# Design review: a three-helix minibinder against the MmcQ-like protein of *Caulobacter mirabilis*

Target, MmcQ-like protein (possibly one domain of it): MTNSARSPRVVMVRSDPSGSRLEPRNEGPPMTHADIRALALSLPEAEELPHFDRPSFRVRGKIFITLPPSKDGRDLVVLKLPPIVKESLQQTDPDAIVSLGAWEKPGSGWTQLDIGRMDSETLADLVRLAWRQVAPKRLIAGRANDRDL

Starting binder, 64 residues: MSDEDETLEDEAHLILVSLSDEPAERRAQFAGAHIRYMFRSGASPRRPRRFYRAWERAVRRARQ

Predicted structure:
Amino acid sequence: MTNSARSPRVVMVRSDPSGSRLEPRNEGPPMTHADIRALALSLPEAEELPHFDRPSFRVRGKIFITLPPSKDGRDLVVLKLPPIVKESLQQTDPDAIVSLGAWEKPGSGWTQLDIGRMDSETLADLVRLAWRQVAPKRLIAGRANDRDL
Amino acid sequence: MSDEDETLEDEAHLILVSLSDEPAERRAQFAGAHIRYMFRSGASPRRPRRFYRAWERAVRRARQ
């Protein structure tokens, strides 16, 4: 049982600068759809409103996350990310990226991820980043130390 | 282009990819439903028309 073979490179740059150790981020179980829902709804002005047959989360009508149906036993999430962040994930974590299919537009920031292959802290950061893509400037300016952008 | 035009293109693209496994007629039905939703939500008549154009561009791009 080598379940530790998950791609730890997803979060290897999160170690503190002291360099005390470099460890894979496989602590704790992966986030679930319920965990993503709870986190998304904790963000300012976030509301849940369905996107067709799937849950979606919005700020003032603008979707930043959808929760698609499971596919081939995989739990998925679609997030609106900056295209440069999506590109980075495609290079560093190709096993976590799930193609949106033949209709996917080049340069699009919409990103589908296999939740089970994502470090939970990294995915939580991506949820917050997706919220920032649609949040009004007032809400973003009111959050101290939010420099992911 | 304007930020609203980019938003409408993003919405069109999200609908298209969310329904990639559905027949083209069903995708068109959902785009139509989105247009009706925008009308009922009090949006100006220009927004649904701009979305429809964004939808047509997205479909053309996907087909090459």

The structures described here are models, and the binding outcomes are computational estimates based on predicted interfaces; nothing has been measured.

## The site on the target

The site combines aromatic and basic residues. Strands supply His51, Arg54, Arg58, Lys62, Ile63, Lys80 and Trp110, and loops supply Phe52, Leu100, Ala102, Trp103 and Lys105.

In the starting design, helix 1 of the binder made most of the contacts. Asp10 formed a salt bridge with target Lys80, Leu14 lay against His51, Ile63 and Trp110, and Leu16 and Val17 covered Trp103. Ser18 hydrogen-bonded to His51. Helix 2 added Phe30 against Phe52 and Arg27 against Trp103, while helix 3 placed Ala62 on Trp103.

## The middle of helix 1: Asp10, Leu14 and Leu16

The first variant carried D10N and L16F on helix 1 and R61S on helix 3. It was predicted to weaken binding, and the starting design stayed the working design. Asp10 had paired with target Lys80, Leu16 had covered Trp103, and Arg61 had sat near Lys105, a residue of like charge. The model gave no reliable placement for the new side chains. Losing the negative charge opposite Lys80 probably hurt, though the three effects cannot be separated.

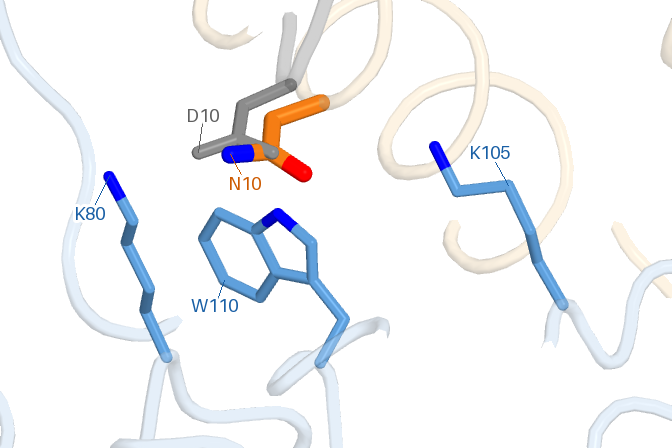
D10N on the binder, with target Lys80, Lys105 and Trp110; the old side chain is gray, the new one orange and the target's residues blue. Here and below, any dashes link polar atoms that lie close in one sampled model; the text follows the consensus of the predictions, so the two can differ.

The next variant combined L14V and L16E, both on helix 1. Binding was again predicted to be weaker than in the working design, which was kept. Leu14 had filled space beside His51, Ile63 and Trp110, and Leu16 had rested on Trp103. No trustworthy bound arrangement emerged for the variant. A likely factor is the charge of Glu16, which suits the face of a tryptophan poorly.

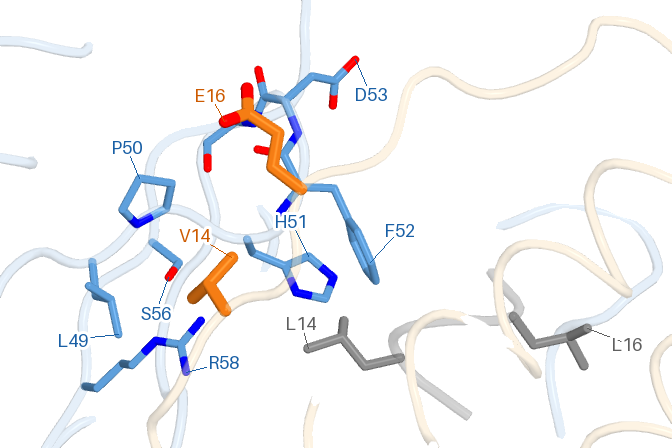
L14V and L16E, laid onto the earlier design's pose, with target residues 49 to 54, Ser56 and Arg58.

D10R on helix 1 was then paired with A62Y on helix 3. This variant, too, was predicted to bind less well, so neither mutation was carried forward. Before the change, Asp10 bridged to Lys80 and the small Ala62 touched Trp103; afterwards, the modelled pose was too uncertain to read. Arginine would set positive charge against positive Lys80, a plausible cause, but the bulk of Tyr62 may also have contributed.

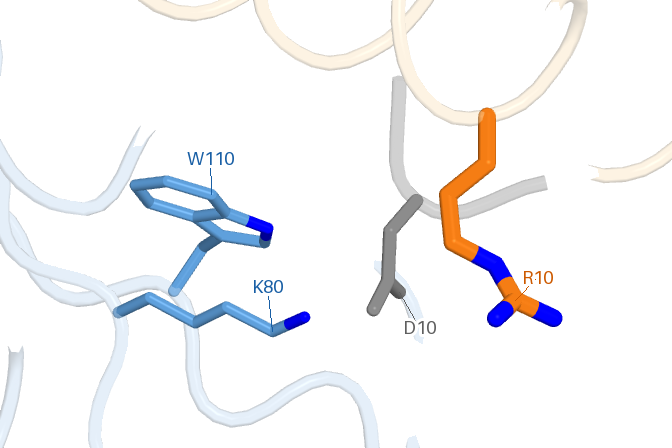
D10R on the binder, with target Lys80 and Trp110.

Another variant joined D10K to S18A, near the end of helix 1. It was predicted to weaken binding, and the starting design remained in place. Asp10 had held Lys80, and Ser18 had hydrogen-bonded to His51. The replacements had no dependable modelled position. Lys10 would face Lys80 with like charge, which probably mattered; this pairing leaves the effect of S18A alone unknown.

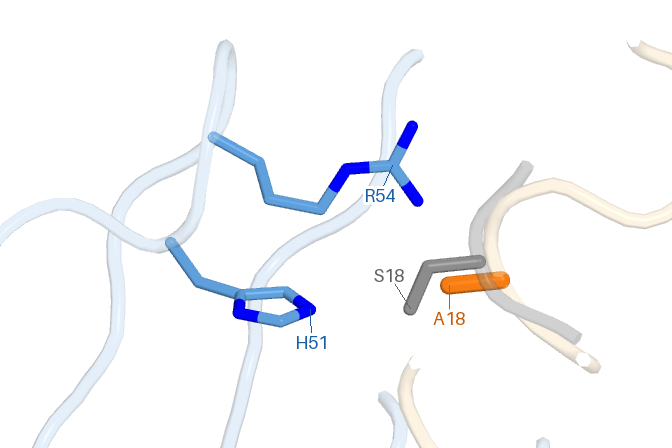
S18A, laid onto the earlier design's pose, with target His51 and Arg54.

## The end of helix 1: His51, Phe52 and Arg54

The following variant carried I15F on helix 1, S20D in the loop after it, and H34Y on helix 2. It was predicted to strengthen binding greatly, and all three mutations entered the working design. Ile15 had touched only His51; Phe15 made a backbone hydrogen bond to His51 and also packed against Phe52. Asp20 kept Ser20's contact with Trp103 and added a hydrogen bond. Residue 34 made no lasting contact either way.

Nearby, His13 moved from Glu104 and Lys105 to Trp103, and the backbone of Leu16 hydrogen-bonded to Trp103. The larger aromatic surface at 15 probably helped, but no single mutation can take the credit.

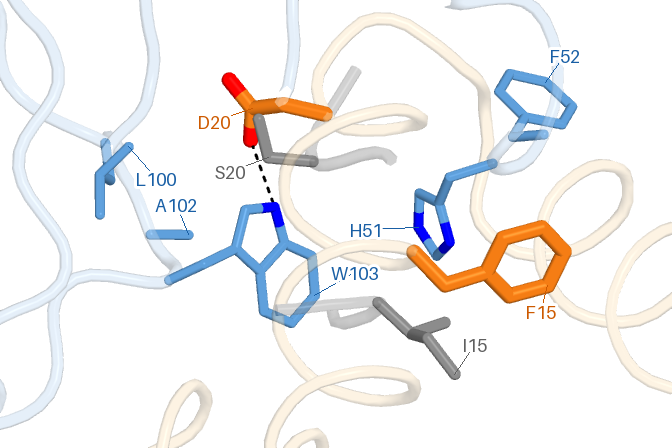
I15F and S20D, with target His51, Phe52, Leu100, Ala102 and Trp103.

S18A was tried again, now with R63E on helix 3. The pair was predicted to strengthen binding, and both mutations were kept. Ser18 had hydrogen-bonded to Arg54 and packed against it. Ala18 gave up those hydrogen bonds but touched both Phe52 and Arg54. A small nonpolar side chain probably suits this spot beside Phe52. Residue 63 made no steady contact before or after, so its share is unclear.

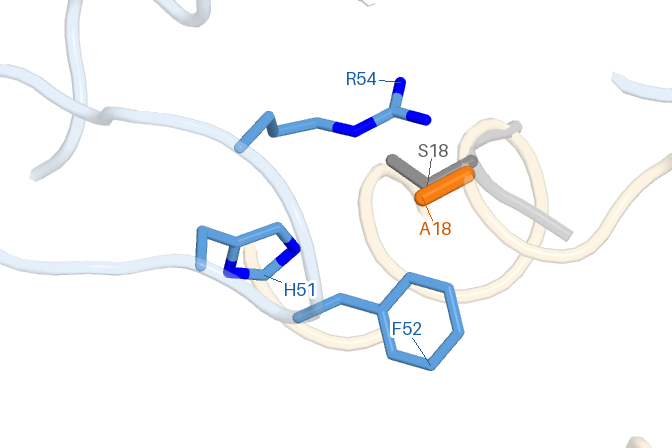
S18A on the binder, with target His51, Phe52 and Arg54.

## Around Trp103 and Phe52

The next variant combined L16A on helix 1 with S41R on helix 2 and S44T in the following loop. It was predicted to weaken binding sharply, and the working design was unchanged. Leu16 had covered Trp103 and hydrogen-bonded to it through its backbone; Ala16 kept only the packing. Arg41 came close to Arg58, a like charge, and Arg27 lost its contact with Trp103. The smaller side chain at 16 probably left Trp103 less well covered.

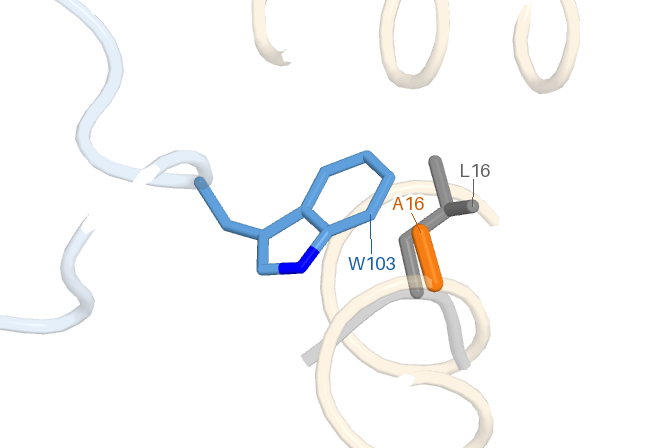
L16A on the binder, with target Trp103.

H13L on helix 1 came with A33L on helix 2. Predicted binding fell far below that of the working design, so both were dropped. His13 and Leu13 touched the same residues, Trp103 and Trp110, while Leu33 only grazed Phe52. Elsewhere, the salt bridge from Glu9 to Lys105 disappeared, as did Leu14's contact with His51. Leucine lacks histidine's polarity and aromaticity, which may matter between two tryptophans.

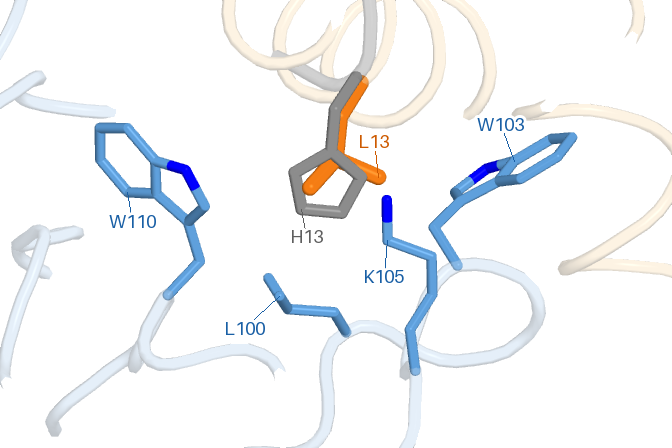
H13L on the binder, with target Leu100, Trp103, Lys105 and Trp110.

Two helix 2 mutations, F30Y and F39L, were tested together. The variant was predicted to weaken binding, and the working design stood. Both Phe30 and Tyr30 packed against Phe52, and residue 39 had no steady contact in either form. Glu11 gained contact with His51. These contacts do not account for the loss; the added hydroxyl of tyrosine may be unwelcome beside Phe52.

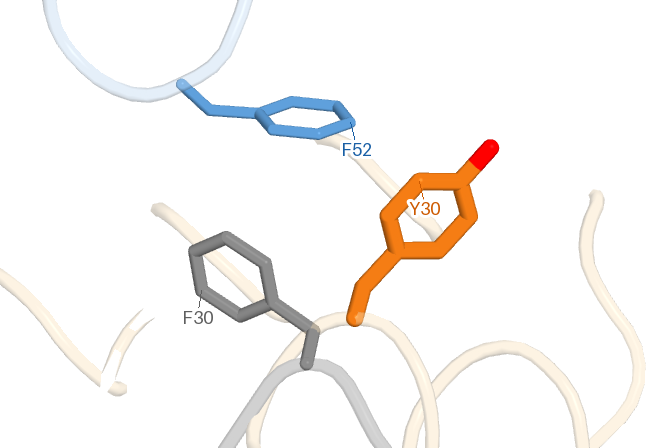
F30Y on the binder, with target Phe52.

L19I at the end of helix 1 was joined by R27Y on helix 2. The outcome was a large predicted loss of binding, and neither was retained. Ile19 still met Phe52, and Tyr27 still met Trp103. The losses lay elsewhere: Glu9 no longer paired with Lys105, and Leu14 and Phe15 no longer packed against His51. The direct contacts leave open which mutation was responsible.

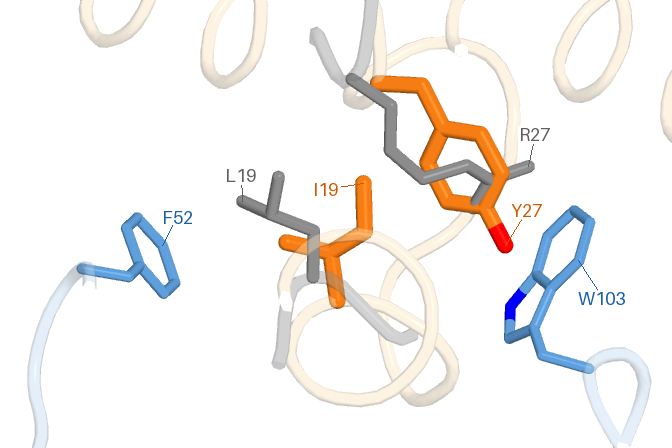
L19I and R27Y, with target Phe52 and Trp103.

A further variant carried H13F and A18Y on helix 1 and R27L on helix 2. It was predicted to bind much more weakly, leaving the working design as it was. Phe13 kept both tryptophans and added Leu100; Tyr18 kept Phe52 and Arg54 and gained a hydrogen bond to Asp53. Leu27, however, lost Trp103, and the Glu9 to Lys105 salt bridge vanished. Tyr18 may simply be too large where alanine had fitted, despite its extra contacts.

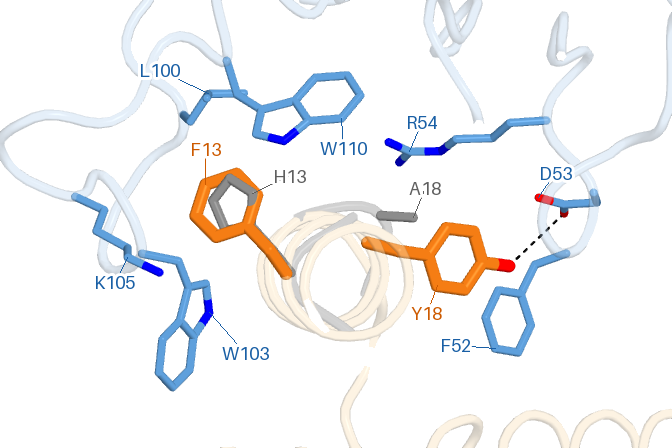
H13F and A18Y, with target Phe52, Asp53, Arg54, Leu100, Trp103, Lys105 and Trp110.

L16A and S41R were also tested without the loop mutation. Binding was still predicted to be far weaker, and the working design was kept. Here Ala16 retained both the packing and the backbone hydrogen bond to Trp103, and Arg41 made no steady contact. Glu9 lost Lys105, while Leu14 and Phe15 lost their packing on His51. The smaller residue at 16 remains the likelier cause, through reduced cover of Trp103.

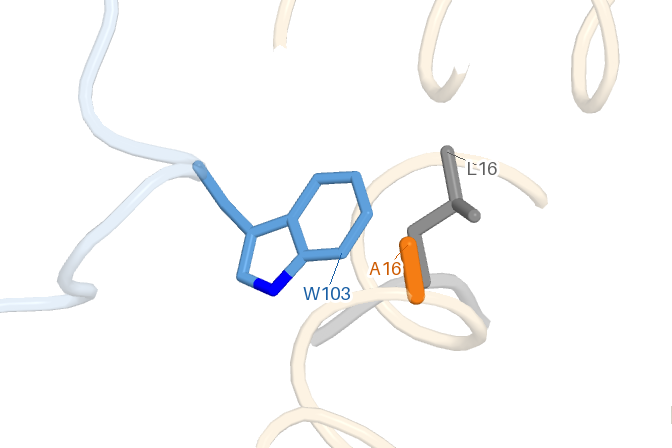
L16A, in the variant with S41R, with target Trp103.

## Along the buried face of helix 1

L14V returned, this time beside L16W. The pair was predicted to weaken binding sharply and was not carried forward. Leu14 had packed against His51, Ile63 and Trp110, and Leu16 against Trp103. No reliable bound arrangement was modelled for the replacements. Valine is smaller than leucine and tryptophan much larger, so a poor fit in size is a reasonable inference at both positions.

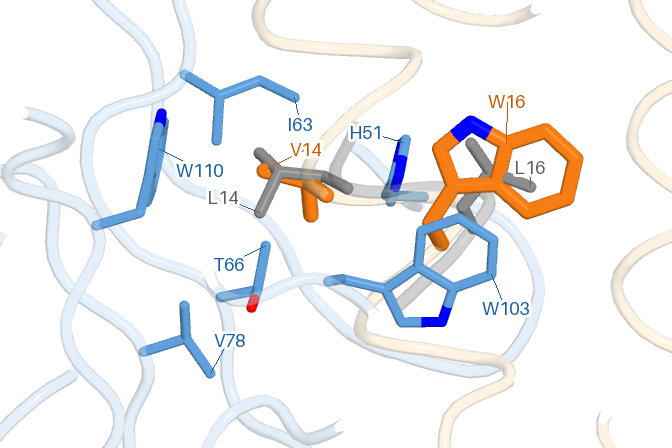
L14V and L16W, with target His51, Ile63, Thr66, Val78, Trp103 and Trp110.

L16A was next combined with Y37Q on helix 2 and R47E on helix 3. A large predicted weakening followed, and the working design did not change. Ala16 still touched Trp103 but lost the backbone hydrogen bond; residues 37 and 47 made no steady contact before or after. Phe15 also lost its packing on His51. With little else changed at the interface, reduced cover of Trp103 is again the simplest reading.

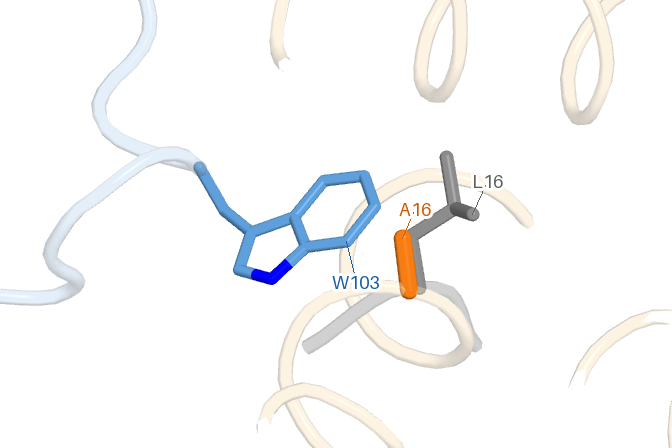
L16A, in the variant with Y37Q and R47E, with target Trp103.

Three helix 1 mutations, H13L, L16A and L19N, were then combined. The variant was predicted to bind far less well than the working design, which was retained. All three new residues touched the same target residues as their predecessors: Trp103 and Trp110 for 13, Trp103 for 16, Phe52 for 19. Yet Leu14 and Phe15 lost their contacts with His51. Polar Asn19 probably suits Phe52 less well than leucine, but the three effects remain entangled.

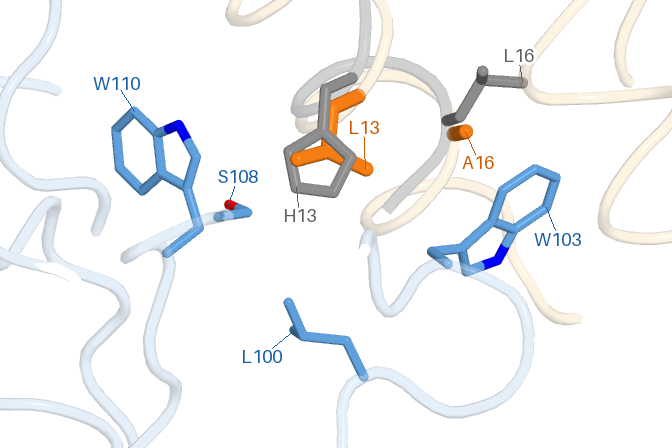
H13L and L16A, with target Leu100, Trp103, Ser108 and Trp110.

A18I was paired with A62V on helix 3. Predicted binding dropped sharply, and both alanines stayed. Ile18 still contacted Phe52 and Arg54, whereas Val62 kept Trp103 but lost Ala102. Leu14 no longer packed against His51, and Phe15 lost its backbone hydrogen bond there. Both mutations add bulk where a small side chain had fitted, which may explain the loss.

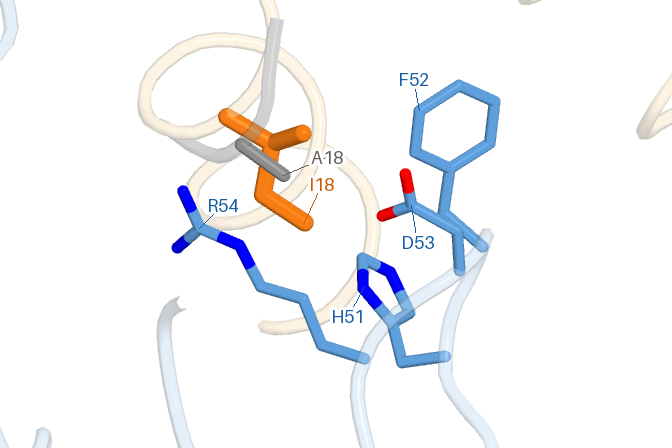
A18I on the binder, with target His51, Phe52, Asp53 and Arg54.

## From Lys80 and Trp110 to Arg58

The next variant joined D10E on helix 1, D20K in the loop and F30A on helix 2. It was predicted to weaken binding greatly, and none of the three was adopted. Glu10 kept the salt bridge to Lys80 and the packing on Trp110 but lost the hydrogen bond to Trp110. Lys20 left Trp103 for Leu100, and Ala30 offered Phe52 less surface than phenylalanine. The salt bridges of Glu6 and Glu9 were lost too. Swapping a negative charge for a positive one at 20 probably fits this basic site poorly.

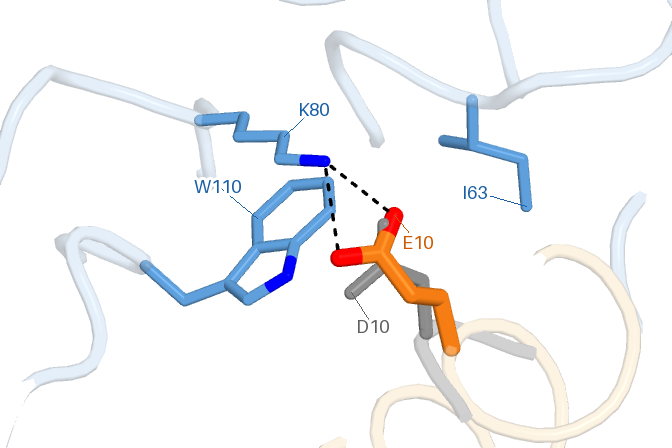
D10E on the binder, with target Ile63, Lys80 and Trp110.

L16M on helix 1 was tested with A58K on helix 3. This variant was predicted to bind far more weakly, and the working design was left alone. Met16 preserved both contacts with Trp103. Lys58 packed on Trp103, and its side chain hydrogen-bonded to the backbone of Ala102, where Ala58 had only brushed Trp103. His13 shifted from Trp103 to Lys105. Another positive charge near a basic site may have been costly, although the direct contacts alone would not have suggested a loss.

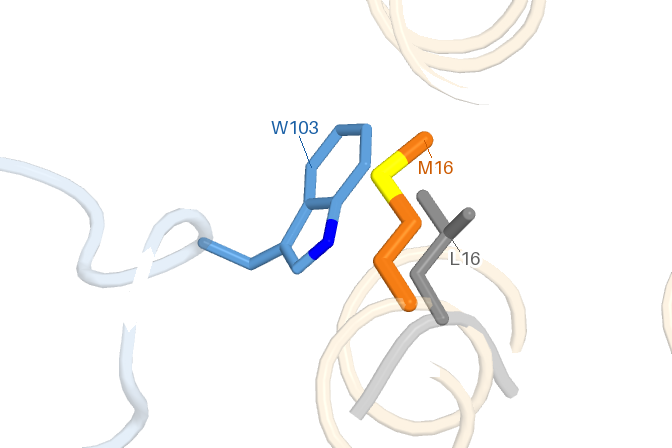
L16M on the binder, with target Trp103.

E11H on helix 1 was combined with P48G on helix 3. The pair was predicted to strengthen binding, and both mutations joined the working design. Glu11 had formed a salt bridge with Arg58. His11 instead packed against His51 and Ile63, hydrogen-bonded to His51 through its backbone, and reached the backbone of Gly61 with its side chain. Leu14 lost His51, and Phe15 lost its backbone hydrogen bond there. An aromatic, polar side chain may suit this mixed patch better than a charge; residue 48 touched nothing, so its part is unknown.

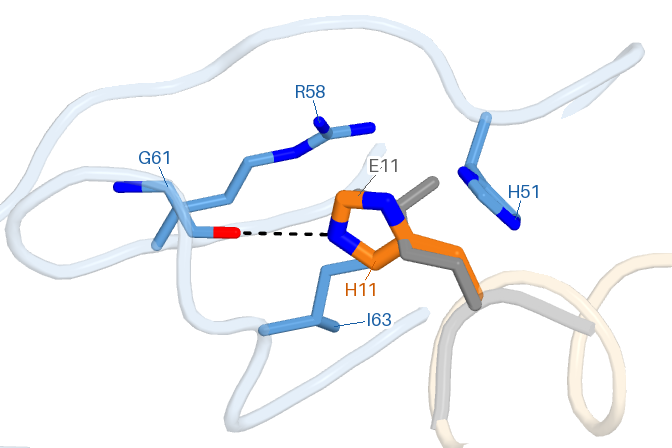
E11H on the binder, with target His51, Arg58, Gly61 and Ile63.

## The final design

The last working design was the best overall. It carried E11H, I15F, S18A, S20D, H34Y, P48G and R63E, and was predicted to bind far more strongly than the starting design.

Final binder: MSDEDETLEDHAHLFLVALDDEPAERRAQFAGAYIRYMFRSGASPRRGRRFYRAWERAVRRAEQ

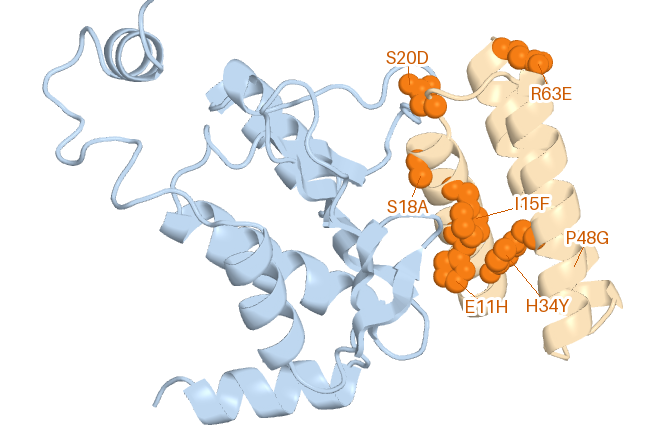
The whole final complex, with the target pale blue, the binder pale orange and the side chains that differ from the start shown as orange spheres.

## What this target wants from a binder

The predictions favor a helix that is acidic at its start and nonpolar or aromatic further along. Asp3, Glu6, Glu9 and Asp10 face target Lys62, Lys80, Lys105 and Lys80 respectively. Of these, only Asp10 was varied: Asn, Arg, Lys and even Glu all came with weaker predicted binding, always alongside other mutations. Aspartate is the safest choice there.

Leucine is favored at 16, over Trp103. Ala, Met, Phe, Trp and Glu all appeared in weaker variants, and alanine did so with several different partners. Leucine at 14 is also favored over valine, though valine was tried only beside changes at 16. At 13, histidine between Trp103 and Trp110 did better than variants with Leu or Phe.

Near Phe52, the predictions favor phenylalanine at 15 and 30, leucine at 19 and a small alanine at 18. Alanine at 62, by Trp103, likewise looks preferable to Val or Tyr. Aspartate at 20 and arginine at 27 both serve Trp103, while histidine at 11 fits the patch formed by His51, Gly61 and Ile63. Most of this evidence comes from combined mutations, so each preference is a starting point for single tests.

What to avoid is added positive charge facing the target's lysines and arginines, bulk at 18 and 62, and trimming at 16. Nor should contacts simply be counted: several variants kept or gained them and were still predicted to bind less well.